The target is a 6-phosphogluconate dehydrogenase C-terminal domain-containing protein from Candidatus Curtissbacteria.

Target sequence: MVHNGIEYGVMQSIGEGFGVLEKSPYNLDLVKVAKLYQQGTLNSGFMMQRTIEALEKDPKLSQIEGFIEASGEGQWTVEEAKKQNVPVEIIEASLNFRARSRTDKKVSSSFTARLVAALRNVFGGHPVRHIR

Starting binder, a minibinder of 84 residues: SKLSPAQQQMLNIAEEAIDLLGSAGIPNFKKAAKILRDKLAAGLKAADDNDDDDDDDDDDELLRQFAEDIANLVMQIIFQQLNQ

Folding the sequences together gives this model.
């Protein structure tokens, strides 16, 4: 259960980082950026490989909506941490971001939310909502 | 002489980073490419010096640090161009 909470923060950080990069005024190839990070950097690993796979399918994530369904696992992690008096800021913010993705079009249209949704699909087979 | 596996990977990483910046169309690309090539030259030198130690774990750590340094340089270059 705690492992799933860590995944929330990892996916959110990747989503936010690539969201910033996507707003670059340059023609920045995000597949190449992800592949560069996968070359043994601190950010390399299983989830960065899933990021490469998601962006190879749709480099602009233009075919999906960033609607992120609830699974309950993140909420359990936050509740358990509060019982134990463990501060959980990044995991809780990630959970709240996913909740807002279901009610706020500005969030669900963001590249950050679209990438998180895509990662959940590639990693866990969770369905995505298609725009076109 | 022939490049070691670590040196070959350093070359690949640097070439991919230079290609990323070139295809991005950043201003001052020639300067950015020189920064990355200078880092590559230093990395190849460090890996060559390390071969006298015969410790493959040292090569792996050098490569990991090189990959991290290249990724950080790429991001610093991109971020600084946004401030110009």
């Amino acid at each position: 259960m705690v492992h799933n909470g860590i995944e929330y923060g990892v996916m959110q950080s990747i989503g936010e980082g690539f969201g910033v990069l996507e707003k670059s005024p340059y023609n920045l190839d995000l597949v190449k950026v992800a592949k560069l990070y996968q070359q043994g950097t601190l950010n390399s690993g299983f989830m960065m490989q899933r990021t490469i796979e998601a962006l190879e399918k749709d480099p602009k994530l233009s075919q999906i909506e960033g609607f992120i369904e609830a699974s309950g696992e993140g909420q359990w992690t936050v509740e358990e941490a509060k019982k134990q008096n463990v501060p959980v800021e990044i995991i809780e913010a990630s959970l709240n971001f996913r909740a807002r993705s279901r009610t706020d079009k500005k969030v669900s249209s963001s590249f950050t939310a679209r990438l998180v949704a895509a990662l959940r699909n590639v990693f866990g087979g969770h369905p995505v909502r298609h725009i076109r | 002489s022939k490049l070691s596996p670590a040196q070959q990977q350093m070359l690949n990483i640097a070439e991919e980073a230079i290609d990323l910046l070139g295809s991005a169309g950043i201003p001052n690309f020639k300067k950015a490419a020189k920064i990355l090539r200078d880092k590559l030259a230093a990395g190849l030198k460090a890996a060559d010096d390390n071969d006298d130690d015969d410790d493959d774990d040292d090569d792996d750590e050098l490569l990991r640090q090189f990959a991290e340094d290249i990724a950080n340089l790429v991001m610093q270059i991109i971020f600084q161009q946004l401030n110009q």

Every structure and every binding effect described here was computed, not measured at the bench.

The first variant changed two polar residues of the starting design: Ser23 to Glu, near the end of helix 1, and Arg64 to His, on helix 3. Ser23 had made only slight contact with the target's Asn27 and Lys32, and Arg64 had just grazed its Gly40. Predicted binding was improved, so both edits were carried forward. Glu23 formed a salt bridge with the target's Lys32, replacing one from the binder's Asp19, though it also sat near the like-charged Asp29. His64 hydrogen-bonded to the backbone of Gly40 and packed against Thr41. The new polar contacts probably helped, but the two edits can't be separated.

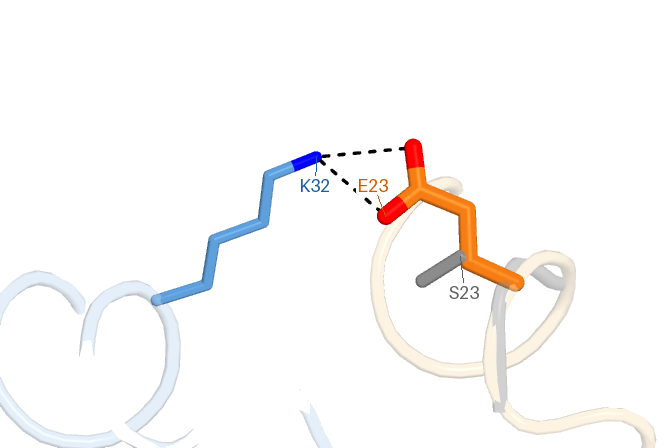
Ser23 to Glu, with the old side chain in gray, the new one in orange and the target's Lys32 in blue. These views use one predicted model apiece and draw its polar contacts as dashes; the text goes by what most predictions agree on, which may be fewer bonds.

The next variant made two more edits on helix 1: Glu16 to Leu and Ala24 to Gly. Glu16 had no lasting contact with the target, while Ala24 shared a backbone-to-backbone hydrogen bond with the target's Asn27. The pair was predicted to strengthen binding and became the running best. Leu16 now packed on the target's Lys32, Lys35 and Leu36, and Gly24 kept the backbone bond. A likely contributor is the greasy leucine covering Leu36 and the carbon-rich parts of the lysines.

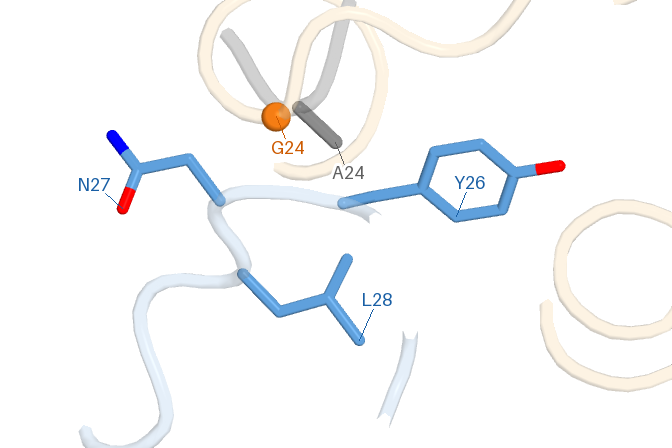
Ala24 to Gly, near the target's Tyr26, Asn27 and Leu28.

Next came Glu23 to Asp, which shortens an acidic side chain, and Ala67 to His on helix 3. Glu23 held the salt bridge with the target's Lys32; Ala67 rested on its Gly40. Predicted binding was sharply reduced, and the running best stayed in place. Asp23 kept the salt bridge, and His67 gained a hydrogen bond to the backbone of the target's Gln39, but the binder's Gln9 lost its own bond to Gln39. That loss may have offset the gain, though it hardly accounts for so large a drop.

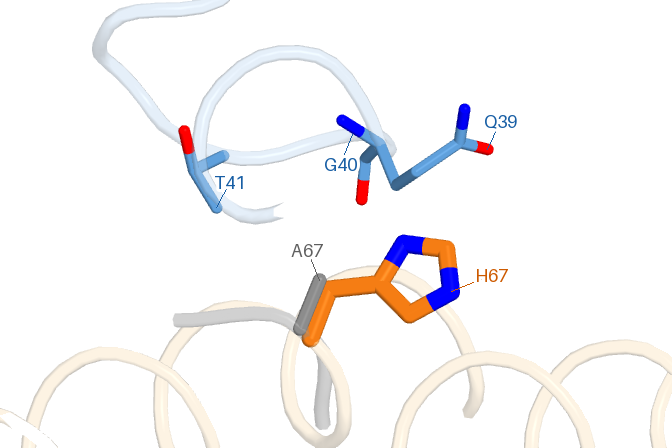
Ala67 to His, beside the target's Gln39, Gly40 and Thr41.

Another variant of the running best paired Gly24 to Ala, restoring the starting residue, with Ala67 to Lys. Gly24 offered its backbone to the target's Asn27, and Ala67 touched Gly40. This pair was predicted to weaken binding, plainly but less severely than the one before. Ala24 retained the backbone bond and touched Leu28, while Lys67 bonded to the backbone of Gln39. Again Gln9 lost its bond to Gln39, and His64 lost its packing on Gly40. The larger, charged side chain at 67 may have disturbed these neighbors.

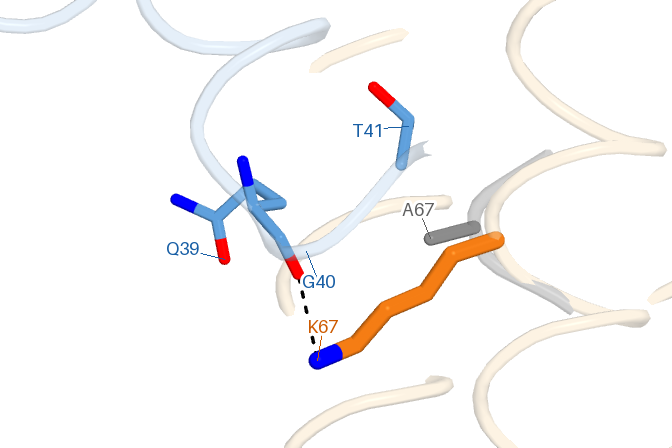
Ala67 to Lys, beside the target's Gln39, Gly40 and Thr41.

Leu20 to Tyr, on helix 1, was then combined with His64 to Val. Leu20 packed on the target's Asp29, Lys32 and Val33; His64 bonded to the backbone of Gly40. Predicted binding fell steeply, and the edits were dropped. The model gave no dependable placement for either new side chain, so their contacts can't be read. Tyrosine is bulkier and more polar than leucine, and valine can't make histidine's side-chain hydrogen bond; either change could have hurt.

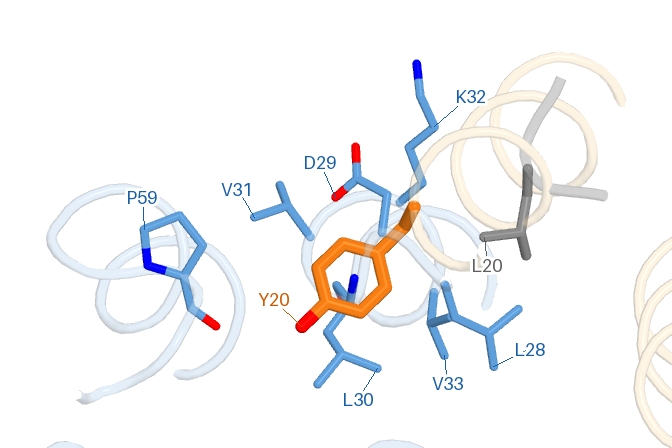
Leu20 to Tyr, laid onto the earlier design's pose, with the target's Leu28 to Val33 and Pro59.

Glu23 to Asp returned with a different partner, Ala71 to Gly on helix 3. In the running best, Glu23 paired with the target's Lys32 and Ala71 packed on Leu36 and Tyr37. The combination was predicted to impair binding badly. Asp23 still formed its salt bridge, but Gly71 only grazed Leu36 and no longer packed on Tyr37. Losing the small methyl group is a plausible part of the cause; the surviving salt bridge leaves aspartate's share unclear.

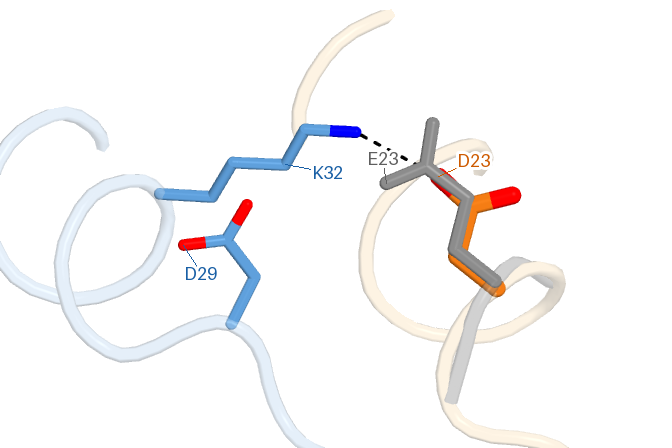
Glu23 to Asp, facing the target's Asp29 and Lys32.

Two helix 1 leucines changed together in the following variant: Leu16 to Phe and Leu20 to Met. Leu16 covered the target's Lys32, Lys35 and Leu36, and Leu20 lay against Asp29, Lys32 and Val33. The outcome was a large predicted loss of binding. Yet Phe16 touched the same three residues as before, and Met20 gave up only Asp29. The contacts don't explain the size of the loss; perhaps the new shapes filled the space less well.

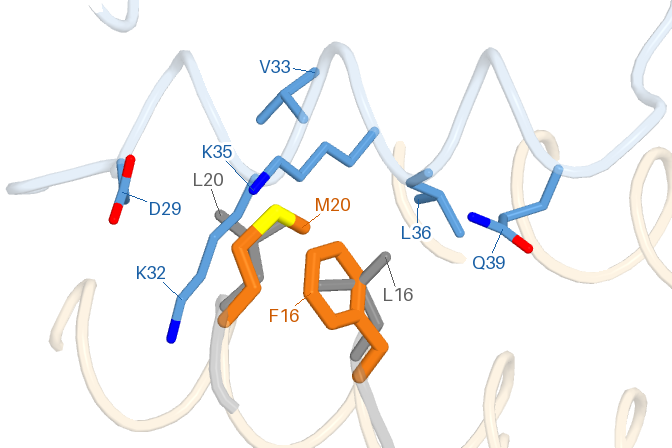
Leu16 to Phe and Leu20 to Met, against the target's Asp29, Lys32, Val33, Lys35, Leu36 and Gln39.

Two loop positions came next: Asn28 to Asp, just after helix 1, and Gln81 to Gly, near the chain's end. Neither old residue had a steady contact with the target. Predicted binding was improved, and both edits joined the running best. Neither new residue reached the target either, and the binder's Ile78 even lost its packing on Tyr26. The contacts offer no explanation; an effect within the binder itself is possible but unproven.

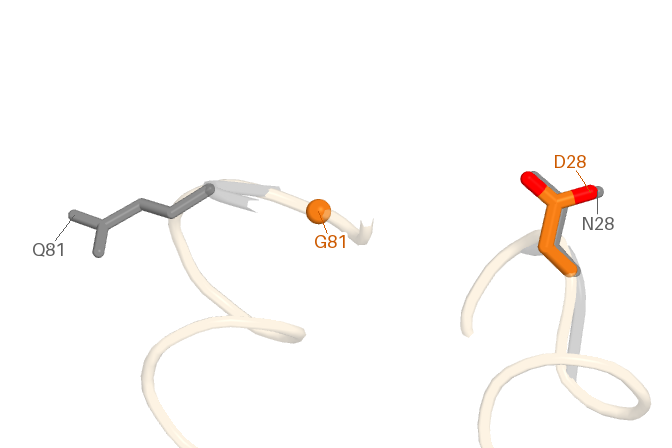
Asn28 to Asp and Gln81 to Gly, with the old binder laid onto the new pose and no target residue close enough to draw.

On this updated design, Leu16 to Tyr was paired with Glu68 to Phe on helix 3. Leu16 packed on Lys32, Lys35 and Leu36 of the target, and the side chain of Glu68 bonded to the backbone of Leu42. Predicted binding was much reduced. Tyr16 kept only Lys35, while Phe68 merely skimmed Thr41 and Leu42. Phenylalanine can't replace glutamate's hydrogen bond, and the lost packing at 16 may have added to the damage.

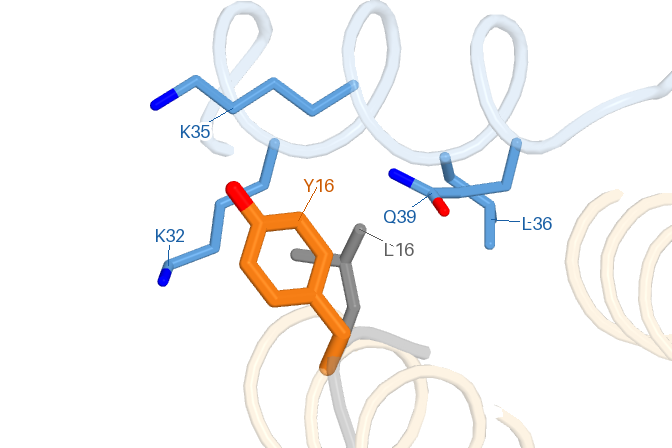
Leu16 to Tyr, near the target's Lys32, Lys35, Leu36 and Gln39.

Leu20 to Phe then appeared with Pro27 to Asn, in the loop after helix 1. Leu20 packed on Asp29, Lys32 and Val33 of the target, and Pro27 on Tyr26. The pair was predicted to weaken binding by a wide margin. Phe20 kept all its contacts and added Leu28, and Asn27 swapped packing for a hydrogen bond to Tyr26. A fuller contact list therefore didn't translate into a better prediction. The bulkier ring may have fitted poorly, but the contacts don't show it.

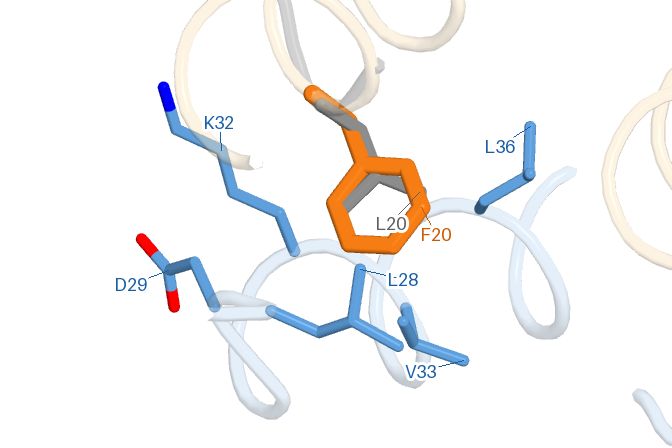
Leu20 to Phe, against the target's Leu28, Asp29, Lys32, Val33 and Leu36.

Leu16 to Glu, a return to the starting residue, was joined by Pro27 to Met. The outgoing leucine packed on the target's Lys32, Lys35 and Leu36, and the proline on Tyr26. Predicted binding dropped heavily. Neither new side chain could be placed reliably. Glutamate's charge suits the lysines but not greasy Leu36, which may be why it gave no benefit.

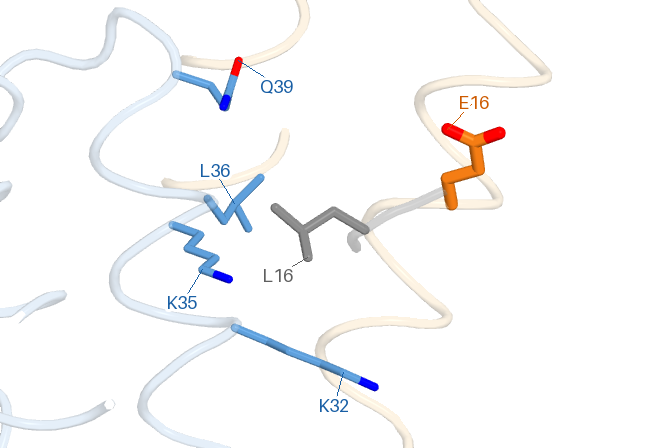
Leu16 to Glu, near the target's Lys32, Lys35, Leu36 and Gln39.

In the loop after helix 1, Gly25 to Ala was coupled with Ala71 to Glu on helix 3. Gly25 brushed the target's Tyr26, while Ala71 packed on Leu36 and Tyr37. The variant was predicted to bind far less well. Ala25 lost its faint contact; Glu71 bonded to Tyr37 and touched Thr41 but left Leu36. Putting a charge where a small greasy residue had met Leu36 is a likely cost.

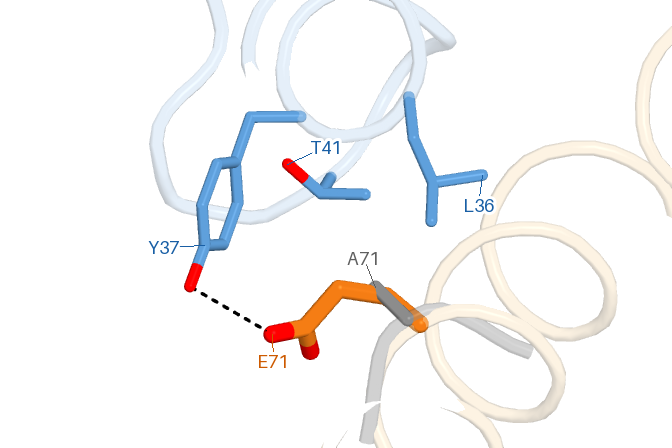
Ala71 to Glu, near the target's Leu36, Tyr37 and Thr41.

Helix 3 then took two edits, Ala71 to Phe and Met75 to Ile. Ala71 packed on the target's Leu36 and Tyr37, and Met75 on Leu21 and Tyr37. Predicted binding was again strongly reduced. Phe71 spread over Val33, Leu36, Tyr37 and Thr41, but Ile75 lost Tyr37 and barely met Leu21. The large ring may have crowded a site suited to alanine, and the lost methionine contacts may also have mattered.

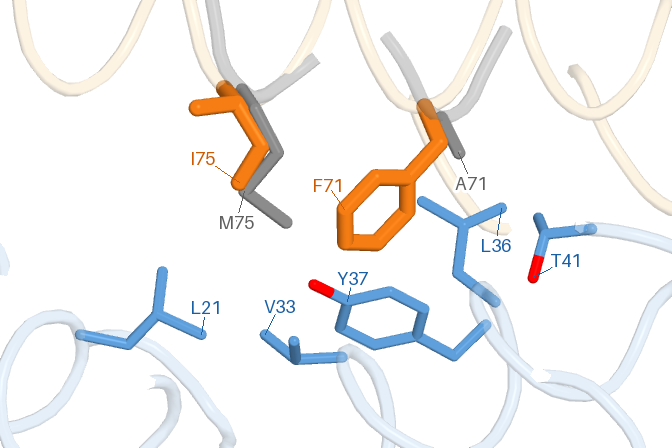
Ala71 to Phe and Met75 to Ile, near the target's Leu21, Val33, Leu36, Tyr37 and Thr41.

Gly24 to Val accompanied Glu68 to Ser in another variant. Gly24 held the backbone bond with the target's Asn27, and Glu68 reached the backbone of Leu42. Together the edits were predicted to impair binding severely. Val24 packed on Tyr26 and Leu28 but lost the bond to Asn27, and Ser68 only grazed Thr41 and Leu42. Two hydrogen bonds had gone, which the added packing evidently didn't repay.

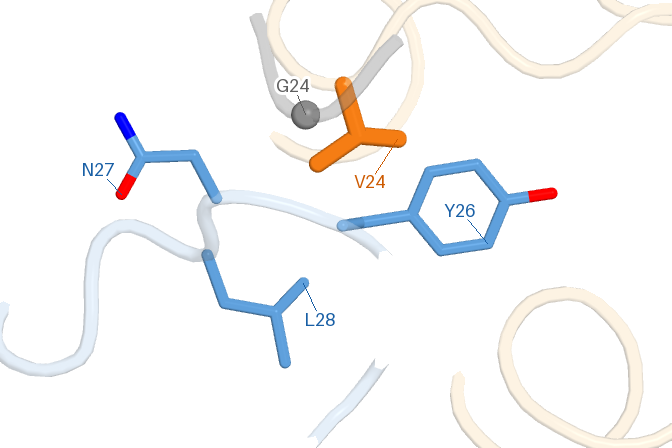
Gly24 to Val, beside the target's Tyr26, Asn27 and Leu28.

Helix 1 was enlarged at two places by Ile13 to Trp and Ala17 to Ile. Ile13 packed on the target's Gln39, and Ala17 lightly touched Leu36. The result was a marked predicted loss of binding. Neither new side chain had a trustworthy position. Both are bigger than what they replaced, so crowding is a reasonable guess.

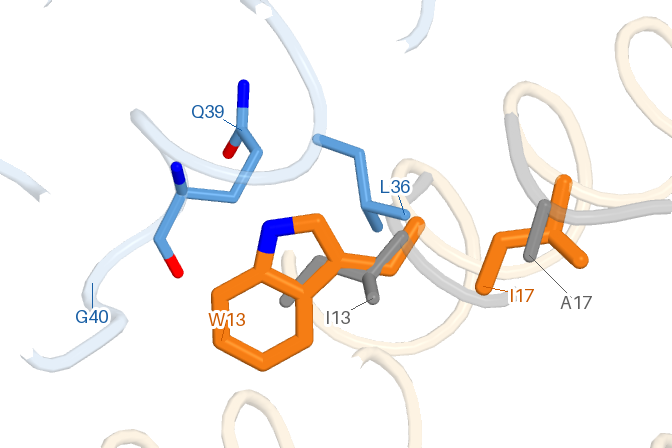
Ile13 to Trp and Ala17 to Ile, near the target's Leu36, Gln39 and Gly40.

Leu16 to Ile was next, along with Glu23 to Pro. Leu16 covered Lys32, Lys35 and Leu36 of the target, and Glu23 held the salt bridge to Lys32. Predicted binding was far weaker. Ile16 kept Leu36 and gained Gln39 but lost both lysines, and Pro23 made no steady contact. Proline can't form a salt bridge and tends to disrupt helices, so it is a strong suspect, though not an isolated one.

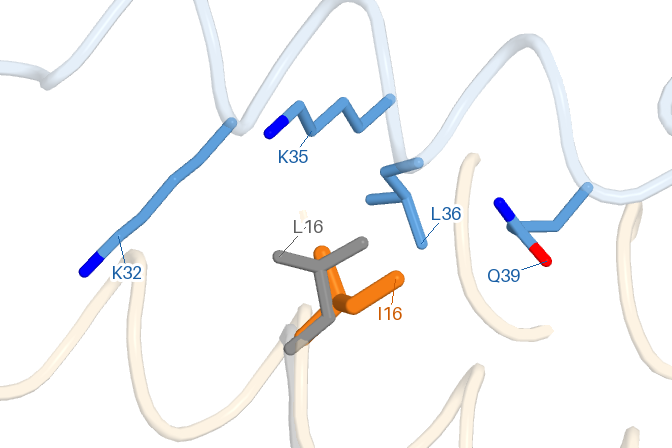
Leu16 to Ile, near the target's Lys32, Lys35, Leu36 and Gln39.

The last variant combined Leu20 to Ser with Ala71 to Glu. Leu20 packed on the target's Asp29, Lys32 and Val33, and Ala71 on Leu36 and Tyr37. Predicted binding was greatly reduced, and the running best stood. Neither replacement settled into a dependable pose. Serine is too small and polar to replace leucine's greasy packing, a probable part of the loss.

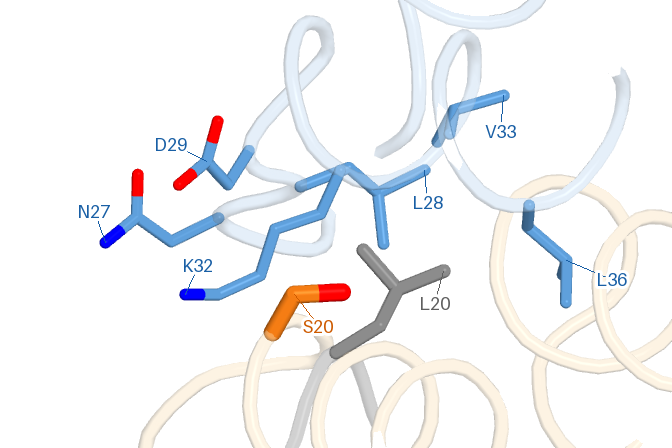
Leu20 to Ser, laid onto the earlier design's pose, with the target's Asn27, Leu28, Asp29, Lys32, Val33 and Leu36.

The overall best is therefore the variant that added Asp28 and Gly81 to Leu16, Glu23, Gly24 and His64. Its predicted binding is far stronger than the starting design's.

Final binder: SKLSPAQQQMLNIAELAIDLLGEGGIPDFKKAAKILRDKLAAGLKAADDNDDDDDDDDDDELLHQFAEDIANLVMQIIFQGLNQ

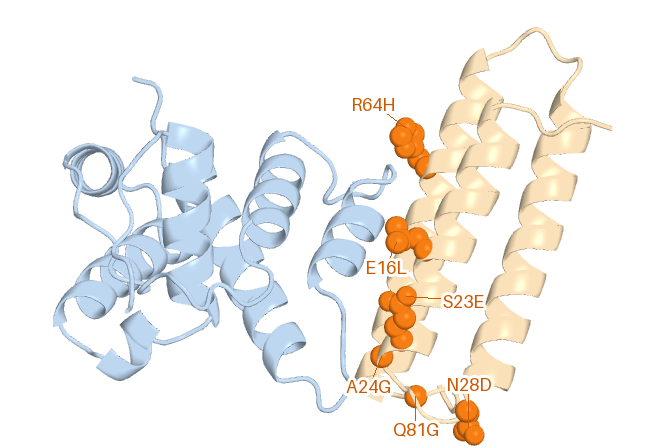
The whole final complex, with the target in pale blue, the binder in pale orange and the side chains that differ from the start as orange spheres.

For this target, the predictions favor a binder with a greasy helix 1 face. Leucine at 16 and 20 packs around the target's Lys32, Val33, Lys35 and Leu36, and every replacement tried at either position came with a large predicted loss, including other greasy residues. Near the end of that helix, glutamate at 23 suits Lys32; aspartate and proline both fared badly. Glycine at 24 keeps the backbone bond to Asn27, which alanine also keeps and valine loses.

On helix 3, the predictions favor small alanines at 67 and 71, against Gly40 and against Leu36 and Tyr37. Histidine at 64 and glutamate at 68 can reach the backbones of Gly40 and Leu42, while methionine at 75 packs on Leu21 and Tyr37. What to avoid is extra bulk or charge at the alanines, polar residues in place of the helix 1 leucines, and giving up side-chain hydrogen bonds for loose packing. Because edits always came in pairs, these are preferences rather than proven single-residue effects. New contacts alone were also a poor guide: several variants gained them and were still predicted to bind worse.